# Nanobody mutations against a probable nicotinate-nucleotide adenylyltransferase

The target is a probable nicotinate-nucleotide adenylyltransferase from Lachnospiraceae.

Target sequence: MEMRQQKIGIMGGTFDPIHYGHLLIAQSAADEFQLDKVLFVPTGKSPHKQEELVTDAEKRCHMVKLAIASNEKFCFCDMEVKNQGVNYTYATLEKLWKLYDDSRLYFIMGGDSLKDFSSWREPGLICKYAVILAAVRDEMAGLEMRETIEELSELYQAKIHMLHSPNFSVSSRSIRERLKKNHSVRYLVPDEVREFIYREKIYTGGIL

Starting nanobody, numbered sequentially rather than by an antibody scheme: EVQLVESGGGLVQAGGSLRLSCVASGIQLFDPQRAWYRQPPGNERDWVATIVQGFIFQADSVKGRFTVSRDNAKNTLYLQMNSLEPEDTATYYCWDSNITIWGQGTLVTVSS

Backbone model:
């Protein structure tokens, strides 16, 4: 059998909650770039004072586990939530780059986040450790993003590719708002995640 | 790299029980996630159950009938299958988050 370098996707996010938009992007990345697996890495504690707006890491992690349990390419990774300090993407990627020293890393991000990429901590190191996959929402968004990709690729000597996935225009925030209004989120999140949210009263608690 | 060996399959009548075993060997890079999949004759491989950090997740078709457990001392994953139905006939494979190659599997045949 021929020696082959593993291709590992990194799907970071708050996942508050995880939803089909996240899963579609991750699956599309695995398909288009022939990834061997995708690590779902929930974010640790935010340094911002808006912590009351972020669900406990234990609950966010459990929702991720529920959502990905049936997919042989998706794996859960708690390295950020186990870290006591502030988590930066470059530092997480550095740890993974060292741990998977014979693998190629693919960092999966939303295309709208690419506009602010230069303001992240150590964007040059991120590009050193990983190929960047920037998810686009549709054909028109992809055309608008091309110039940004070209600029960032030249600036950081980076490999940045557009990632095409089925359009799913639902955010975690909109899901939380629907639950606050007592609207159903069926078909927006996996059923097991929806059931967990209701059982634990995560977003349906009576805060007015 | 992790290597997996499944065992415990066989012929059983509907309503019967079997316990499958999967012995894992090799070096793991981080907390392993383990799962059972099955491939019915002439069909694609289907998910059965996953264990992650002690939490168990199961396909609807097996809830209440199948139980996943592990023995860390023996590095072994188990699938206890009760109330077997002919539709459970398949080759059963275990999975670990660190594998790239599936094992041989173990055949379970449930007769009516």
């Amino acid at each position: 059998m021929e020696m082959r370098q593993q291709k590992i996707g990194i799907m970071g996010g708050t996942f508050d909650p995880i939803h089909y938009g996240h899963l579609l992007i991750a699956q599309s990345a695995a398909d288009e770039f022939q990834l061997d697996k995708v690590l779902f890495v929930p974010t640790g504690k935010s340094p911002h004072k808006q912590e009351e707006l972020v669900t406990d890491a234990e609950k966010r992690c459990h929702m991720v586990k529920l959502a990905i349990a049936s997919n042989e390419k998706f794996c859960f990774c708690d390295m950020e939530v186990k870290n006591q300090g502030v988590n930066y993407t470059y530092a997480t990627l550095e740890k993974l780059w060292k741990l998977y020293d014979d693998s190629r890393l693919y960092f999966i991000m939303g295309g709208d986040s690419l506009k602010d990429f230069s303001s992240w901590r150590e964007p040059g190191l991120i590009c050193k450790y990983a190929v960047i996959l920037a998810a686009v929402r549709d054909e028109m968004a992809g055309l608008e993003m091309r110039e940004t990709i070209e600029e960032l690729s030249e600036l950081y000597q980076a490999k940045i590719h557009m990632l095409h996935s089925p359009n799913f225009s639902v955010s975690s925030r909109s899901i939380r708002e629907r639950l606050k209004k007592n609207h159903s989120v069926r078909y927006l999140v996996p059923d097991e995640v929806r059931e967990f949210i209701y059982r634990e009263k995560i977003y349906t608690g009576g805060i007015l | 790299e992790v290597q997996l060996v499944e065992s415990g399959g066989g012929l059983v009548q509907a309503g019967g029980s079997l316990r499958l075993s999967c012995v894992a060997s090799g070096i793991q890079l981080f907390d392993p996630q383990r799962a059972w999949y099955r491939q019915p004759p002439g069909n694609e491989r289907d998910w059965v159950a996953t264990i992650v950090q002690g939490f168990i997740f199961q396909a609807d078709s097996v809830k209440g009938r199948f139980t996943v457990s592990r023995d860390n001392a023996k590095n072994t994953l188990y699938l206890q299958m009760n109330s077997l139905e002919p539709e459970d006939t398949a080759t059963y494979y275990c999975w670990d988050s660190n594998i790239t190659i599936w094992g041989q599997g173990t055949l379970v045949t449930v007769s009516s």

All structures and outcomes here are computed, and none comes from an experiment.

## Round 1: Phe30 to Arg and Ser97 to Ala

Mutating the binder's Phe30 to Arg in CDR1 and Ser97 to Ala in CDR3 is computed to be favorable. Phe30 lies against target Leu99 and Tyr100, whereas Arg30 finds no lasting partner. Ala97 preserves serine's backbone hydrogen bond to target Lys37 and its contact with Cys75, so the hydroxyl appears dispensable. Binder Gln33 gains a hydrogen bond to the target's Phe74 backbone but loses packing against Phe76. Neither mutation can be credited alone, and both enter the reference, the best design so far.

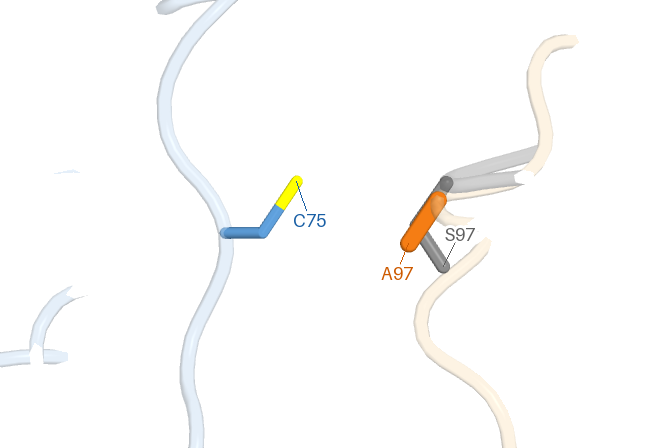
Ser97 to Ala beside target Cys75, with the old side chain in gray, the new one in orange and target residues in blue. Throughout, dashed lines are the polar contacts of just the one model drawn; the text follows the consensus of the predictions, so the two can differ.

## Round 2: Thr50 to Leu and Phe55 to Tyr

With Thr50 changed to Leu and Phe55 to Tyr, both in CDR2, predicted affinity is much lower. Leu50 still touches target Ala69 but cannot reproduce threonine's hydrogen bond to its backbone. Tyr55 stays against target His62 and adds a hydrogen bond to Glu58. The lost bond may matter more than the new one, though the pair cannot establish that.

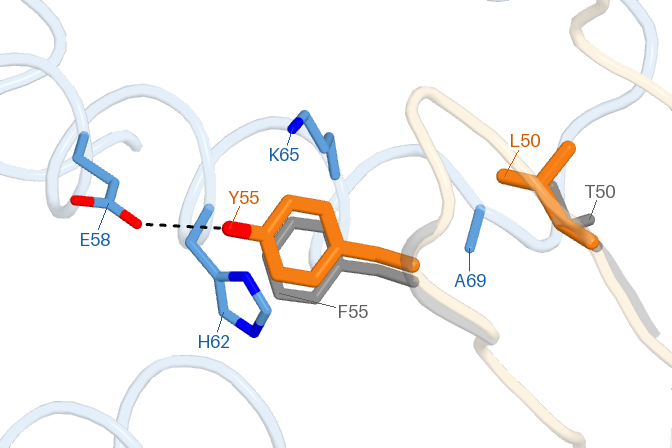
Phe55 to Tyr and Thr50 to Leu, with target Glu58, His62, Lys65 and Ala69.

## Round 3: Thr50 to Gln

Thr50 to Gln is strongly disfavored by the calculation. The threonine's close fit against target Ala69 gives way to a complex with no reliable placement. Glutamine can donate a hydrogen bond, but its amide probably reaches too far to replace the hydroxyl.

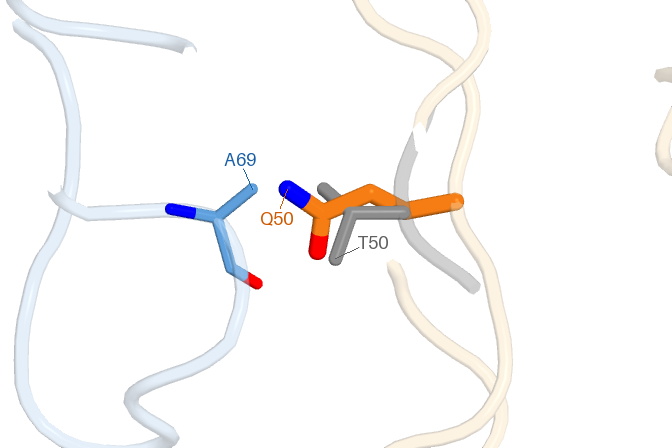
Thr50 to Gln near target Ala69, with the variant overlaid on the earlier design's pose.

## Round 4: Ile99 to Asn and Thr100 to Val

The CDR3 pair Ile99 to Asn and Thr100 to Val underperforms in silico. Ile99 has no persistent target contact, and Asn99 only grazes target Gln6 and Lys37. Val100 keeps threonine's contact with Gln6 and adds Lys37, while binder Trp95 loses touch with target Cys75. These small shifts do not reveal which mutation is responsible.

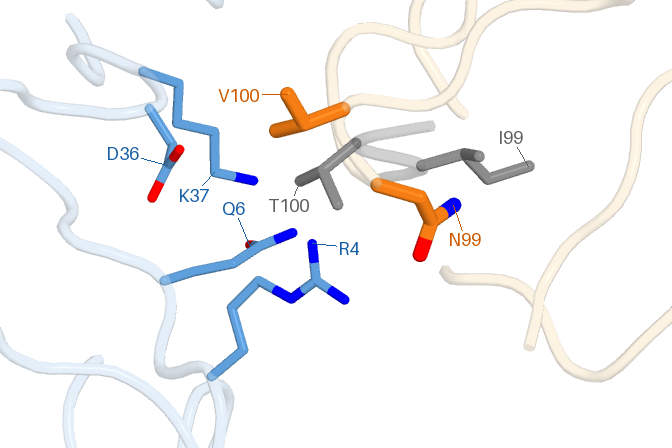
Thr100 to Val and Ile99 to Asn, with target Arg4, Gln6, Asp36 and Lys37.

## Round 5: Gln53 to Ser and Thr100 to Ile

Combining Gln53 to Ser in CDR2 with Thr100 to Ile is computed to be highly unfavorable. Gln53 hydrogen-bonds to target Lys65 and Asp78 and rests against Phe76. The shorter serine reaches only Lys65. Ile100 retains the contact with target Gln6 and extends to Lys37. The lost reach at position 53 is the more plausible cause.

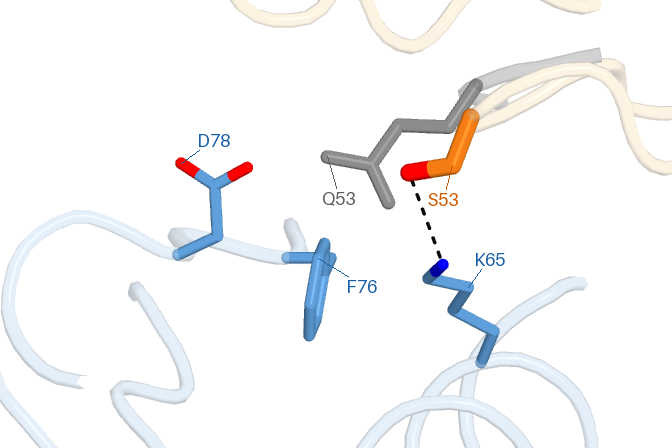
Gln53 to Ser, with target Lys65, Phe76 and Asp78.

## Round 6: Thr50 to Phe

Predicted affinity falls sharply for Thr50 to Phe. A ring with no hydrogen-bond donor replaces the hydroxyl that engages the target's Ala69 backbone. The binder's position becomes uncertain, so no new contacts can be trusted.

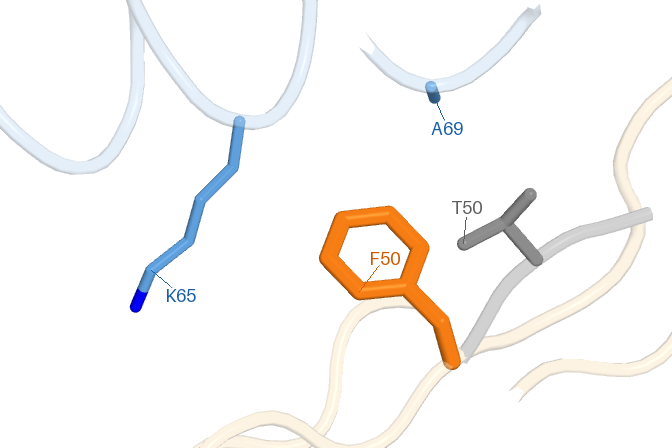
Thr50 to Phe, with target Lys65 and Ala69.

## Round 7: Thr100 to Ile

On its own, Thr100 to Ile leaves predicted affinity about the same. Isoleucine touches target Asp36 and Lys37 as well as Gln6, but extra nonpolar surface apparently earns little among these polar residues. The reference keeps threonine, and the result points to Gln53 to Ser as the main liability in round 5.

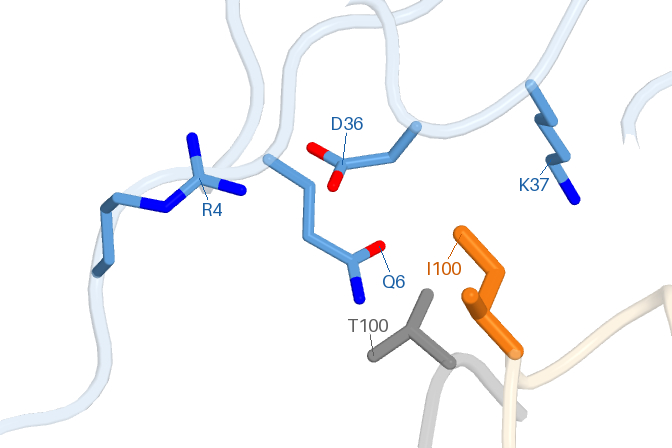
Thr100 to Ile, with target Arg4, Gln6, Asp36 and Lys37.

## Round 8: Ala97 to Glu

Ala97 to Glu underperforms by a wide margin in silico. Alanine sits against target Cys75 with its backbone bonded to Lys37, whereas the glutamate variant has no dependable binding mode. A carboxylate may be costly to accommodate beside the cysteine, even with a lysine nearby.

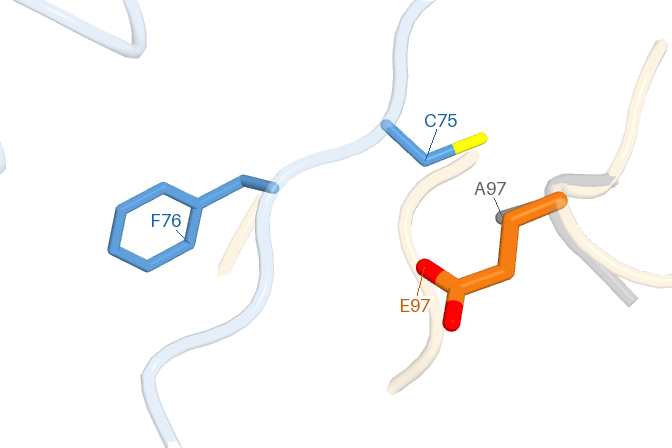
Ala97 to Glu near target Cys75 and Phe76, with the variant overlaid on the earlier design's pose.

## Round 9: Thr50 to Asn

The calculation strongly disfavors Thr50 to Asn. Asparagine is polar and fairly close to threonine in size, yet the model no longer settles on a docked arrangement. The bond to the target's Ala69 backbone seems to need a precisely placed donor.

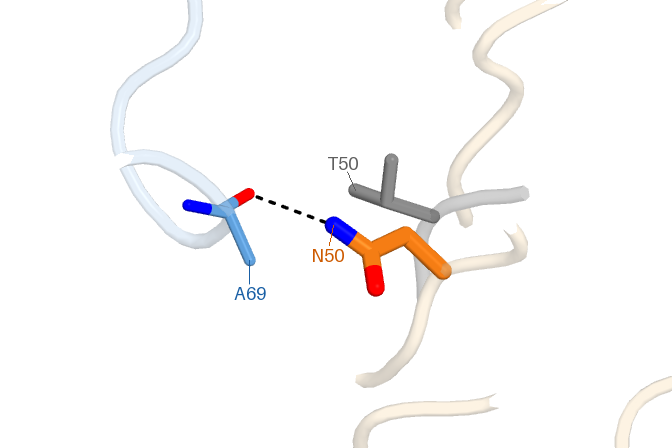
Thr50 to Asn beside target Ala69.

## Round 10: Val52 to Trp

For Val52 to Trp in CDR2, predicted affinity is far lower. Valine fits against target Lys65 and Phe76, where a helix and a strand adjoin. With tryptophan the binder cannot be placed with confidence, which suggests that the space is too small for an indole.

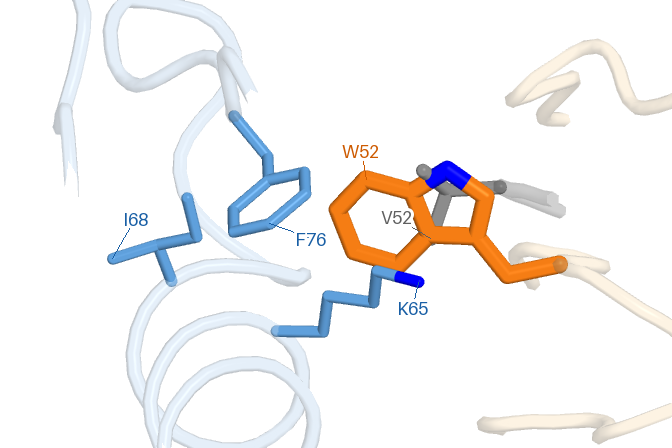
Val52 to Trp, with target Lys65, Ile68 and Phe76.

## Round 11: Thr50 to Ile

Thr50 to Ile is computed to be very unfavorable. Isoleucine keeps threonine's branching but lacks the hydroxyl that bonds to target Ala69, and the predicted docking becomes unreliable. A similar shape alone does not appear to suffice.

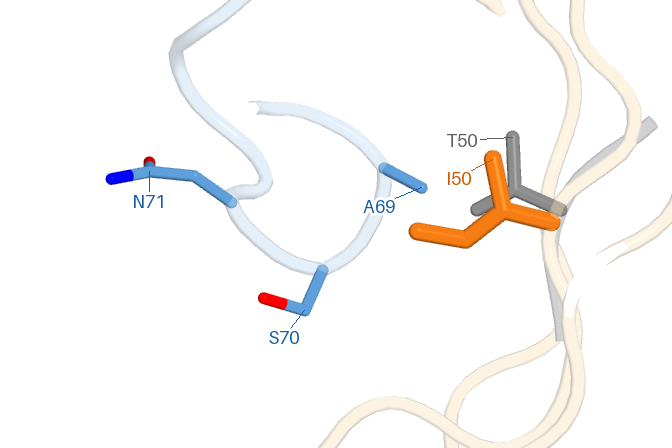
Thr50 to Ile near target Ala69, Ser70 and Asn71, with the variant overlaid on the earlier design's pose.

## Round 12: Phe57 to Val

Phe57 to Val in CDR2 outperforms the reference in silico. The ring spans target His62, Lys65, Leu66 and Ala69, while valine touches only Leu66 and Ala69. The binder's Phe55 now reaches Lys65 and Leu66, so the smaller residue may let this stretch settle against the helix. In CDR3, the backbone bond to target Lys37 passes from Ala97 to Asn98, and Trp95 leaves target Cys75. Val57 joins the reference.

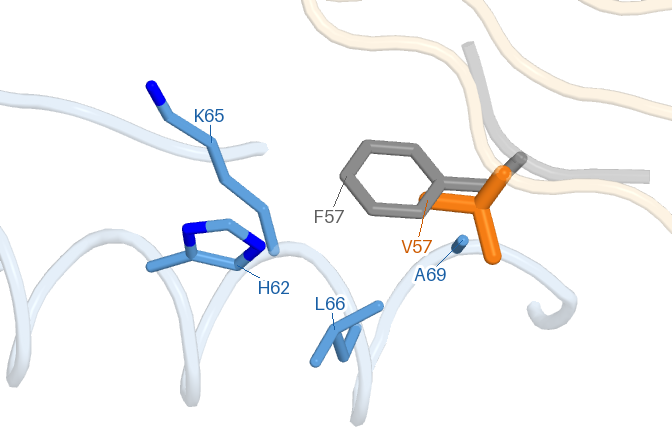
Phe57 to Val, with target His62, Lys65, Leu66 and Ala69.

## Round 13: Thr50 to Tyr

Thr50 to Tyr is disfavored by the calculation. Tyrosine touches target Ala69 without bonding to its backbone. Binder Gln33 also loses its hydrogen bond to target Phe74, and binder Val52 separates from target Phe76. This large residue still permits a defined complex, albeit in the Val57 background, so bulk alone is unlikely to explain the results at position 50. Loss of threonine's particular hydrogen bond is a more consistent explanation.

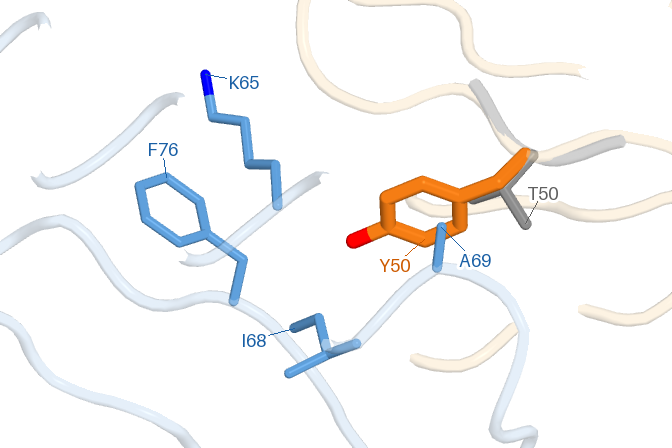
Thr50 to Tyr, with target Lys65, Ile68, Ala69 and Phe76.

## Round 14: Phe55 to Tyr and Asn98 to His

Predicted affinity is lower when Phe55 to Tyr accompanies Asn98 to His in CDR3. Tyr55 keeps target His62 and Lys65 but gives up Leu66, and the Glu58 bond of round 2 is absent. His98 preserves the backbone bond to target Lys37 and gains Cys75, which binder Gln33 no longer touches. Losing the leucine contact may contribute, but neither mutation is isolated.

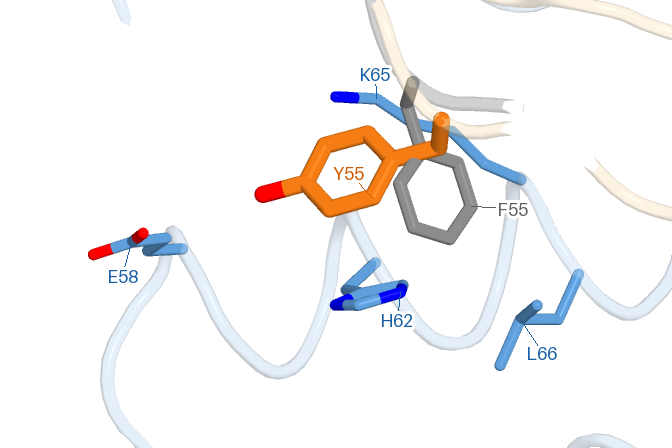
Phe55 to Tyr, with target Glu58, His62, Lys65 and Leu66.

## Round 15: Phe55 to Val

Phe55 to Val is favored by the calculation. Valine maintains the ring's contacts with target His62, Lys65 and Leu66, so aromaticity seems unnecessary here. Binder Gln53 now leans against target Lys65 and binder Val57 reaches target Glu192, consistent with a closer fit along CDR2. Binder Gln33 and Trp102 lose contact with target Cys75 and Glu72, respectively. Val55 is carried forward.

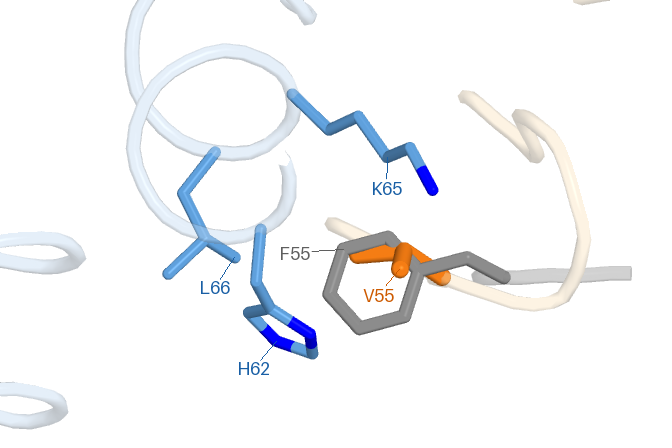
Phe55 to Val, with target His62, Lys65 and Leu66.

## Round 16: Thr50 to Glu and Thr100 to Met

Together, Thr50 to Glu and Thr100 to Met are computed to be highly unfavorable. In the reference, Thr50 bonds to target Ala69, while Thr100 now hydrogen-bonds to target Gln6 and touches Lys37. The variant yields no trustworthy complex. A carboxylate cannot donate to a backbone carbonyl, and earlier rounds make Glu50 the likelier cause, though Met100 may contribute.

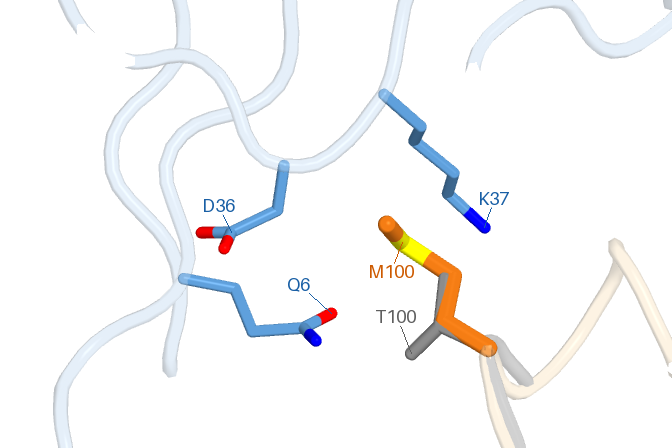
Thr100 to Met near target Gln6, Asp36 and Lys37, with the variant overlaid on the earlier design's pose.

## Round 17: Ala97 to Asp

Ala97 to Asp underperforms in silico. Aspartate keeps the contact with target Cys75 and takes over the backbone bond to Lys37 from binder Asn98. Binder Trp95 loses its hydrogen bond to target Glu72, and binder Thr100 its contact with target Lys37. As with glutamate, an acid seems to suit this site poorly, here apparently unsettling the rest of CDR3.

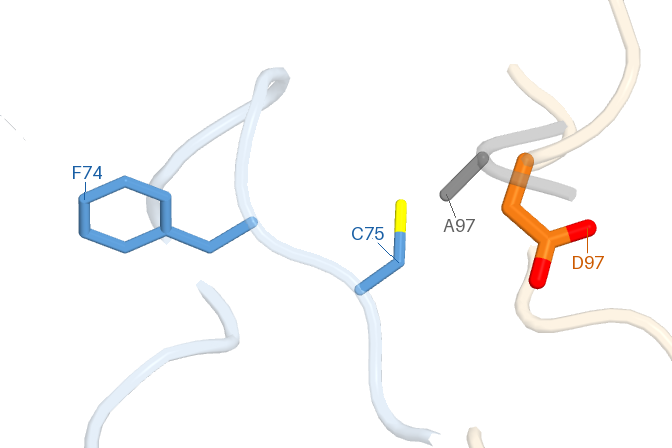
Ala97 to Asp, with target Phe74 and Cys75.

## The final design and what the target wants

The best design is the reference from round 15, carrying Phe30 to Arg, Phe55 to Val, Phe57 to Val and Ser97 to Ala. Its predicted affinity is far higher than that of the starting nanobody, and its interface is modelled with confidence.

Final sequence: EVQLVESGGGLVQAGGSLRLSCVASGIQLRDPQRAWYRQPPGNERDWVATIVQGVIVQADSVKGRFTVSRDNAKNTLYLQMNSLEPEDTATYYCWDANITIWGQGTLVTVSS

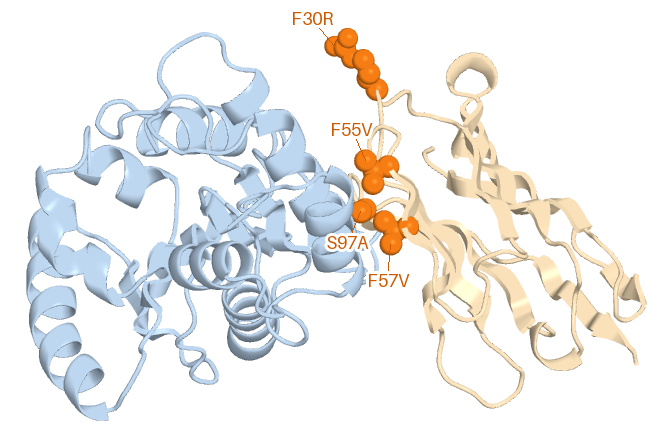
The whole final complex, with the target in pale blue, the binder in pale orange and side chains that differ from the start as orange spheres.

The predictions favor a binder that hydrogen-bonds to the target's exposed backbone. Binder Trp47 and Thr50 engage target Ala69, binder Tyr37 and Trp95 engage target Glu72, and binder Gln33 engages target Phe74 and Phe76. Of these binder positions only 50 is varied, and every design that replaces its threonine is disfavored. The framework also supplies a salt bridge from Lys63 to target Glu192, whose contribution is untested.

Against the target helix bearing His62, Lys65, Leu66 and Ala69, the calculation favors compact nonpolar side chains: valine rather than phenylalanine at binder positions 55 and 57, and valine rather than tryptophan at 52. Position 53 appears to need glutamine's polar reach to bridge target Lys65 and Asp78.

In CDR3, the predictions favor a small, uncharged residue at 97 beside target Cys75 and retain a backbone bond to target Lys37, while isoleucine at 100 brings no advantage. The changes they argue against most clearly are replacing the binder's Thr50, adding bulk at 52, shortening Gln53 and placing an acid at 97.